The target was a YkoP-like domain-containing protein from Clostridiaceae.

Target sequence: MDILKKVIGFYDASLVRMLGWKRVPGSDIGFLYLVPKVYRGKNVVIEDGTVIKRGDCYYEIHMVNTNLKNLDTSYGNLFTMLAEELKLIGKHMEKPENRKYKAVLGITLLHRLARRAGFTIIEIESPIRRHMVSLGENILRSTLRKEKAKKDGKKRVAKECWISQSQLFEMIKE

Starting minibinder sequence: SEELREAKRKLERLLRRLKRTGDIDEFIRTLKRYVKEFSRSDDRDVQAVAGVLYQLAEFARENRDKEKSIELLEEAVSILS

A model of the two together, with the target as the first chain:
């Protein structure tokens, strides 16, 4: 039975590969995946003064469904995993070839957790984008059987969560 | 945008097809094709549609629930309306 579930999981890995999502280098748990991007939106000001402008390089982070099914997703454990992954991302960005990536973006319903981890929280201005991202996150929670907050989750909206390269470098030093 | 309107039309056709045929495997294949197509768009709203379709393909694969898949796709179409 587990072998068949692993074969079915190849479909999910195929989509991840097609979308260019790569596991955070050095991550044993595979909580987050990175995808390098070029920013195309309106200027974003991160709390440390960093400005992300059209044309700047950044990393987008994603949680991958197949990995989340096997993880303890309690709030405290999620915070611990996020903090560890952020340090790994910082080390990755510290390499000379990756210094051009100015920040990390996560788009998530878990923006309170991200805020605690030092992210700057920004509303998604486009109503279509805001509702679509929120719908996608709610579908993910349903697939993962995290339904207890589903009614409250339907009223929750996803937000952009930004953390700068400089903030991540400070986290490595700590 | 015109690209977003085209995306809406594609989802409406997919919805009608799933309602008519009940073919979950075809539905998932079509979703994955649209995920690839829409993810390449410069339009951030279209990219967000791709994100929803990715999650819906995984939901449909895991649950094979025609009625719930229809409901979720209808919600996506409603957002585009």
């Amino acid at each position: 039975m587990d072998i068949l579930k692993k074969v079915i999981g190849f479909y999910d890995a195929s989509l991840v590969r097609m979308l260019g999502w790569k596991r955070v280098p050095g991550s044993d748990i595979g909580f987050l995946y990175l995808v390098p991007k070029v920013y195309r939106g309106k200027n974003v000001v991160i709390e440390d003064g960093t400005v992300i402008k059209r044309g700047d390089c950044y990393y987008e982070i994603h949680m991958v469904n197949t990995n989340l099914k096997n993880l303890d997703t309690s709030y405290g454990n999620l915070f611990t995993m996020l903090a560890e992954e952020l340090k790994l991302i910082g080390k990755h960005m510290e390499k000379p070839e990756n210094r051009k990536y100015k920040a990390v973006l996560g788009i998530t319903l878990l923006h309170r957790l991200a805020r605690r981890a030092g992210f700057t929280i920004i509303e998604i201005e486009s109503p279509i984008r805001r509702h679509m991202v929120s719908l996608g996150e709610n579908i993910l929670r349903s697939t993962l059987r995290k339904e207890k907050a589903k009614k409250d989750g339907k009223k929750r909206v996803a937000k952009e969560c930004w953390i700068s390269q400089s903030q991540l470098f400070e986290m490595i030093k700590e | 945008s015109e690209e977003l309107r085209e995306a809406k039309r594609k989802l409406e056709r997919l919805l009608r097809r799933l309602k008519r045929t009940g073919d979950i495997d075809e539905f998932i294949r079509t979703l994955k094709r649209y995920v690839k197509e829409f993810s390449r768009s410069d339009d951030r709203d279209v990219q967000a549609v791709a994100g929803v379709l990715y999650q819906l393909a995984e939901f449909a694969r895991e649950n094979r629930d025609k009625e719930k898949s229809i409901e979720l796709l209808e919600e996506a179409v409603s957002i585009l309306s």

All structures and binding outcomes described here were computed, not measured.

The first trial combined Arg44Asn, Phe59Met and Leu72Asp in the binder, and predicted binding dropped sharply. In the parent sequence, Arg44 in helix 3 formed a salt bridge with target Glu160, while Phe59 in helix 3 and Leu72 in helix 4 rested against target Ile139. The variant could not be placed reliably on the target. Removing a salt bridge and putting a carboxylate beside a hydrophobic residue were both plausible causes, and all three mutations were discarded.

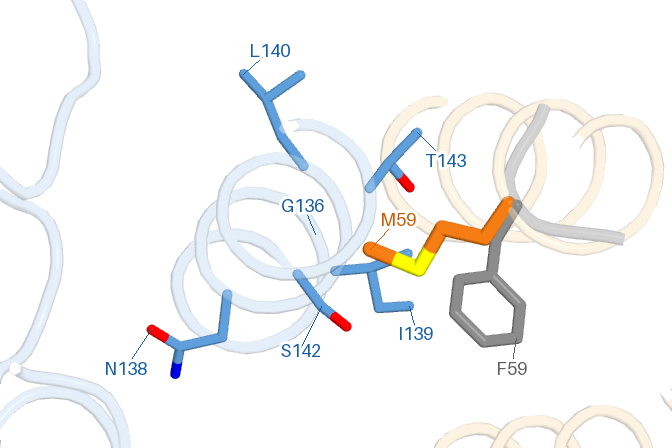
Phe59Met laid onto the parent's pose near target Ile139, Leu140 and Thr143, with the old side chain gray, the new one orange and target residues blue. The close-ups each come from a single predicted structure, whose polar contacts are dashed; some don't hold up in repeat predictions, and the text doesn't count them.

In the Phe59Tyr variant, the predicted interaction with the target was preserved. Tyrosine kept the aromatic contact with target Ile139 and extended to Thr143, while binder Arg61 lost touch with target Ile8. The site appeared to accept the extra hydroxyl without rewarding it, and the parent sequence stood.

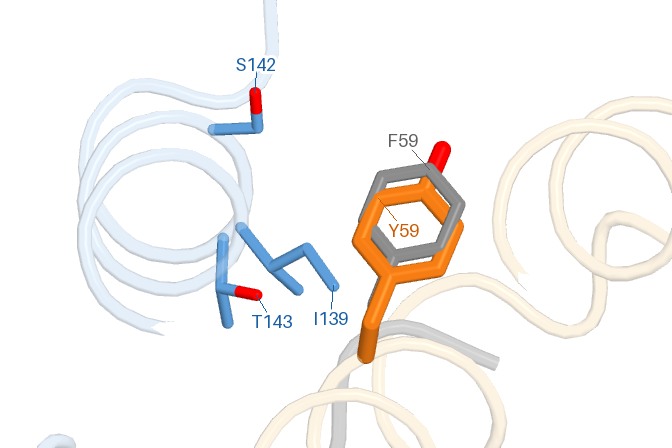
Phe59Tyr beside target Ile139, Ser142 and Thr143.

With Val52Ala, predicted binding went up. Valine, in helix 3, had touched target Met132 and Leu135, whereas alanine touched only Met132. Since less contact gave a better result, the branched side chain may have crowded the approach to the target helix. This variant became the parent sequence.

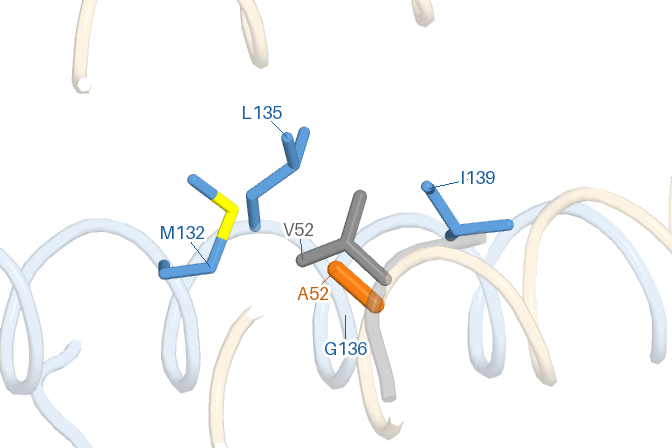
Val52Ala facing target Met132, Leu135 and Gly136.

For Leu4Ile, Ala52Pro and Leu72Phe together, the computed verdict was weaker binding than the parent sequence. Ile4, in helix 1, still met target Ile128. Pro52 added contacts with target Leu135 and Gly136, and Phe72 reached beyond Ile139 to Ser142. Elsewhere, binder Tyr54 gained a hydrogen bond to target Asp12, but binder Glu62 lost its salt bridge to target Lys69. Proline lacks the amide hydrogen that a helix needs, making it a likely but unproven culprit. None was kept.

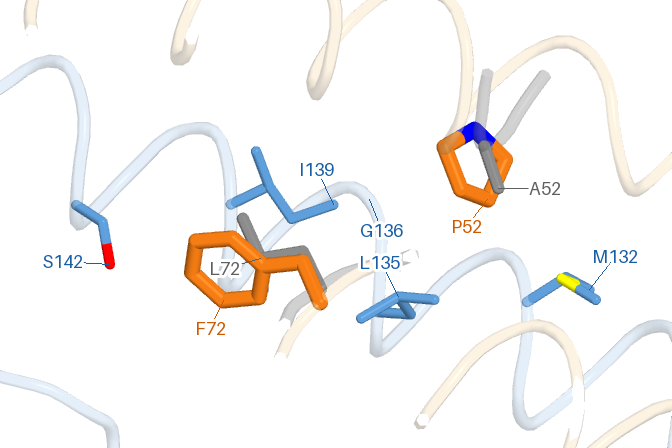
Ala52Pro and Leu72Phe near target Met132, Leu135, Ile139 and Ser142.

The next trial paired Val35Gly with Ile79Met, and modelled binding deteriorated. Glycine gave up valine's contact from helix 2 to target Leu19. In helix 4, methionine retained target His131, Met132 and Leu135 but lost Ile128. Both mutations thinned the hydrophobic packing, and glycine may also have loosened its helix. The pair was dropped.

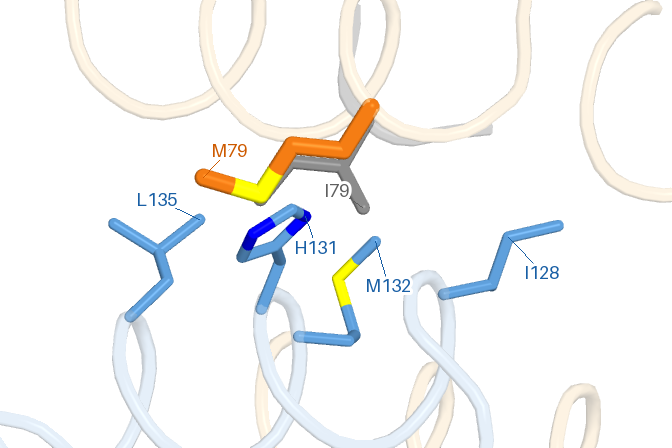
Ile79Met among target Ile128, His131, Met132 and Leu135.

Given Arg44Thr alone, predicted binding fell. Arginine had lain along target Arg129, despite their shared charge, and paired with target Glu160. The short, neutral threonine only grazed Arg129 and made no salt bridge. Arginine's reach and charge apparently outweighed any repulsion, so it stayed.

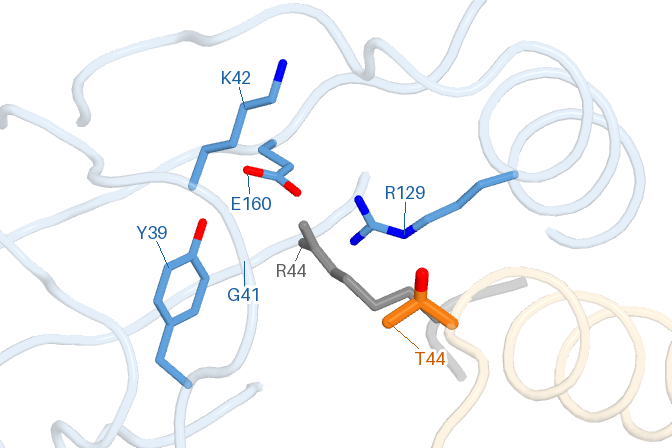
Arg44Thr near target Arg129 and Glu160.

In the variant carrying Lys32Glu, Asn63Leu and Leu72Glu, the modelled interaction was greatly weakened. Lys32, in helix 2, had lain against target Tyr11 and Leu15, Leu72 had covered target Ile139, and Asn63 had no stable partner. No dependable complex emerged, so the new contacts could not be read. This was the second severe loss involving an acid at position 72, again alongside other mutations, and the set was rejected.

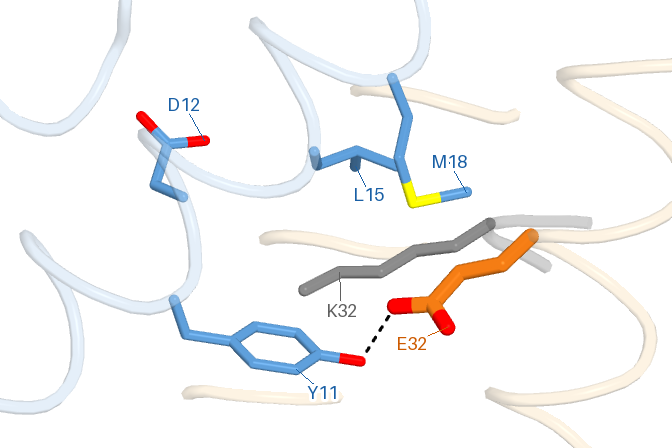
Lys32Glu near target Tyr11, Asp12 and Leu15.

With Lys36Glu, predicted binding stayed put. Both side chains touched target Met18 from helix 2, suggesting that this contact depended little on charge. Binder Glu62 slipped away from target Thr143 at no evident cost, and the parent sequence was retained.

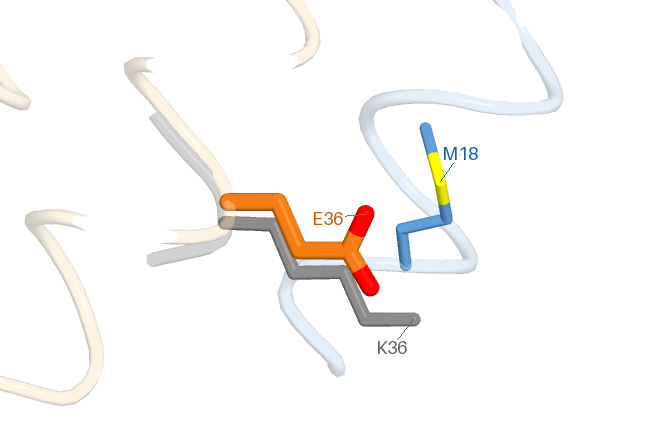
Lys36Glu beside target Met18.

For Ala76Met, computed binding was essentially unchanged. The longer side chain in helix 4 added target Leu135 to the existing Met132 contact, while binder Glu62 again lost target Thr143. There seemed to be room for methionine but no net benefit, so it was not adopted.

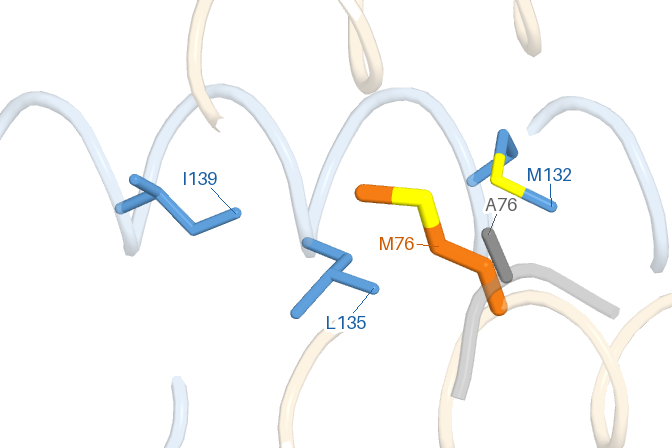
Ala76Met near target Met132, Leu135 and Ile139.

When Lys36Ile was combined with Phe59Tyr, predicted binding improved. Isoleucine contacted target Leu15 as well as Met18, a sensible match of nonpolar surfaces, and Tyr59 rested on target Ile139 as phenylalanine had. The earlier neutral result for Phe59Tyr pointed toward Ile36, although that test preceded Val52Ala and the two mutations could have cooperated. Both entered the parent sequence.

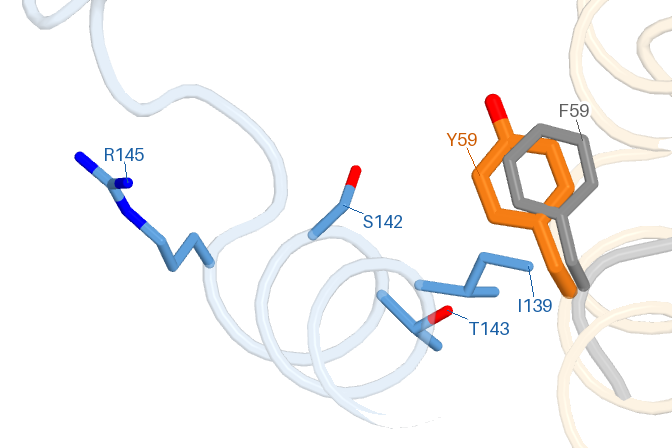
Phe59Tyr near target Ile139, Ser142 and Thr143.

Given Ser78Arg, modelled binding stayed level. Neither residue at this helix 4 position made lasting contact with the target. A salt bridge appeared elsewhere, between binder Arg61 and target Asp12, without shifting the outcome, and the mutation was set aside.

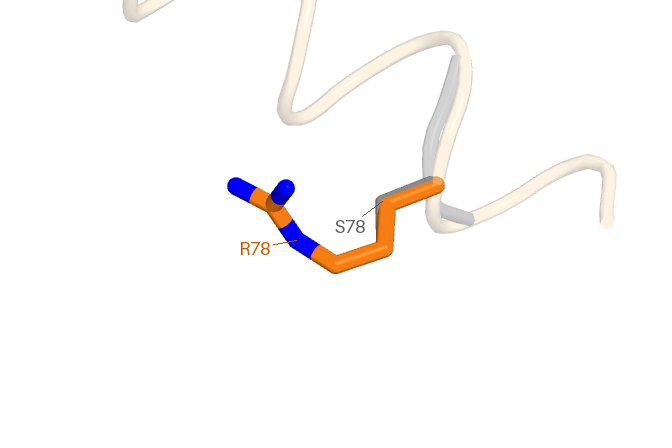
Ser78Arg, with no target residue close enough to be drawn.

In the Arg40Lys, Tyr54Phe and Leu72His variant, the predicted interaction was severely weakened. Binder Arg40 had made no consistent contact, but Tyr54, in helix 3, had nestled against target Leu15, Leu19 and Trp21, and Leu72 against Ile139. The variant had no trustworthy binding pose, leaving it unclear whether the lost hydroxyl, the polar histidine or something else was responsible. The parent sequence stood.

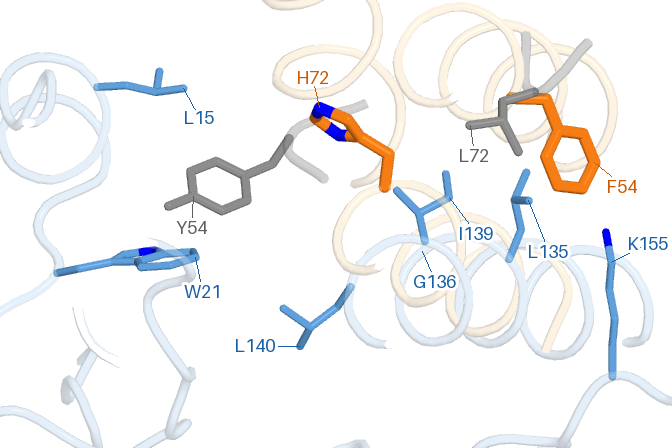
Tyr54Phe and Leu72His laid onto the parent's pose near target Leu15, Trp21, Leu135 and Ile139.

With Ile36Tyr, Gly51Asp and Leu72Lys, predicted binding went up. Tyr36 kept target Met18 but lost Leu15. Asp51, in helix 3, brushed target Val133, where glycine had had no stable contact. Lys72 still lay against target Ile139, presumably using its hydrocarbon stem, so this position did not strictly require a hydrophobic residue. These modest contact changes did not explain the gain, and all three mutations were carried forward together.

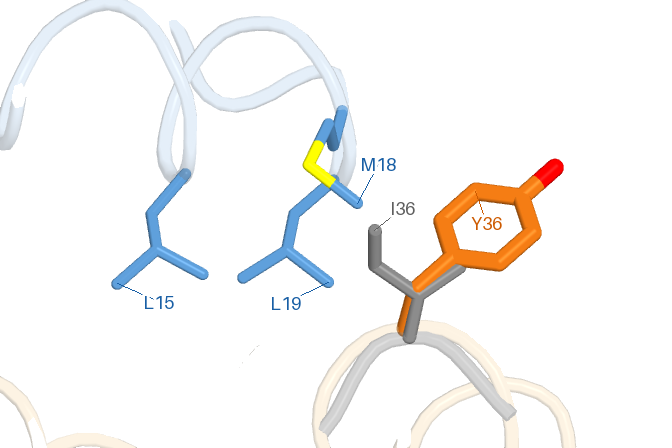
Ile36Tyr near target Leu15, Met18 and Leu19.

For Leu14Ala, Tyr36Lys and Ala52Asn, the computed verdict was weaker binding. Position 14, in helix 1, stayed off the interface, though shrinking it could have affected the binder's core. Lys36 lost the contact with target Met18. Asn52 hydrogen-bonded to the backbone of target Met132 and reached Leu135 and Gly136, while binder Gln55 gained a hydrogen bond to target Asn65. The decline despite these additions was consistent with crowding at position 52, without proving it. The set was discarded.

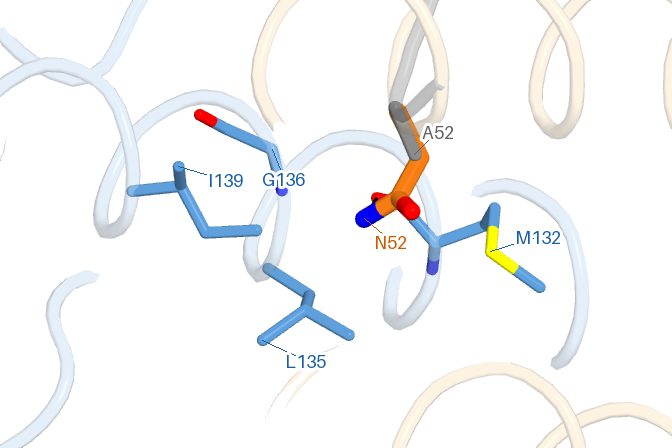
Ala52Asn facing target Met132, Leu135 and Gly136.

The next trial joined Ser39Glu, Arg44Asn and Ala76Asn, and modelled binding deteriorated markedly. Glu39, in helix 2, pressed more closely on target Leu19 and formed a salt bridge with target Lys37. Asn44, however, lost the bridge to target Glu160 and only skimmed Gly41 and Arg129. Asn76 put a polar amide against target Met132 and Leu135, and binder Glu75 lost its pairing with target Lys155. Given the threonine result, losing Arg44 probably contributed. None was retained.

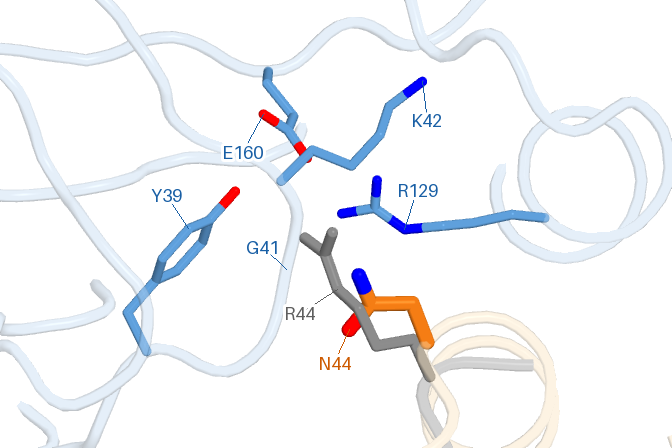
Arg44Asn near target Gly41, Arg129 and Glu160.

Given Arg9Glu and Asp51Gly, predicted binding dropped. Position 9, in helix 1, had no persistent contact in either form. Glycine lost the faint touch on target Val133, and binder Arg44 left target Gly41, although binder Gln55 gained a hydrogen bond to target Asn65. Glycine may have made helix 3 more flexible, but the charge reversal could also have mattered. Both mutations were rejected.

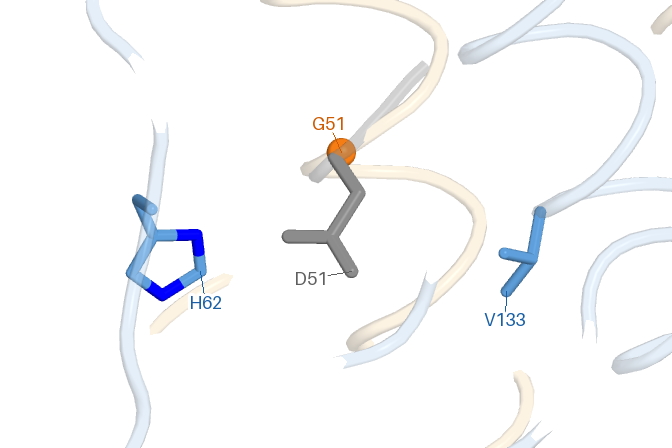
Asp51Gly near target His62 and Val133.

The best design was therefore the one produced by Ile36Tyr, Gly51Asp and Leu72Lys. It differed from the start by Lys36Tyr, Gly51Asp, Val52Ala, Phe59Tyr and Leu72Lys, and had a confidently modelled interface and far better predicted binding.

Final sequence: SEELREAKRKLERLLRRLKRTGDIDEFIRTLKRYVYEFSRSDDRDVQAVADALYQLAEYARENRDKEKSIEKLEEAVSILS

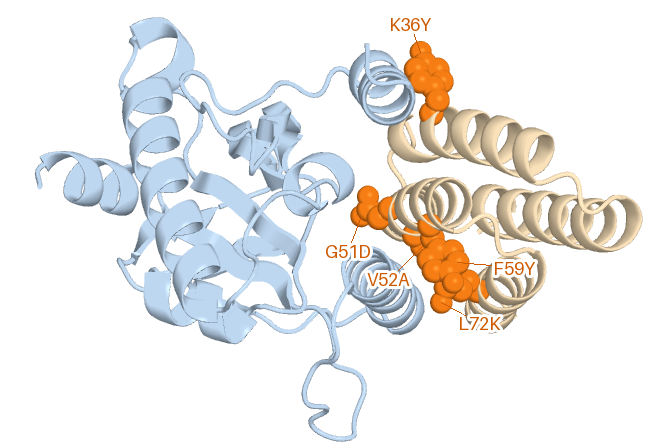
The final complex, with the target pale blue, the binder pale orange and side chains that differ from the start as orange spheres.

The predictions favored a binder that covered two largely hydrophobic target surfaces. The helix bearing target Ile128, Met132, Leu135 and Ile139 was met by nonpolar binder residues Ala48, Val49, Ala52, Ala76, Ile79 and Leu80, with an aromatic ring at 59 and leucine or lysine at 72. Target Leu15, Met18, Leu19 and Trp21 were covered by binder Val35, Tyr54 and position 36, where isoleucine and tyrosine each featured in an improvement.

The clearest preferences, each tested alone, were for small alanine over valine at binder position 52 and for long, positive arginine over threonine at 44, opposite target Glu160. The final model also paired binder Asp42, Glu62 and Glu75 with target Arg40, Lys69 and Lys155, respectively, though these binder positions were never mutated. On weaker evidence from combined mutations, the predictions argued against proline or asparagine at 52, glycine at 35 or 51, and acids or histidine at 72. Additional contacts alone were a poor guide to better predicted binding.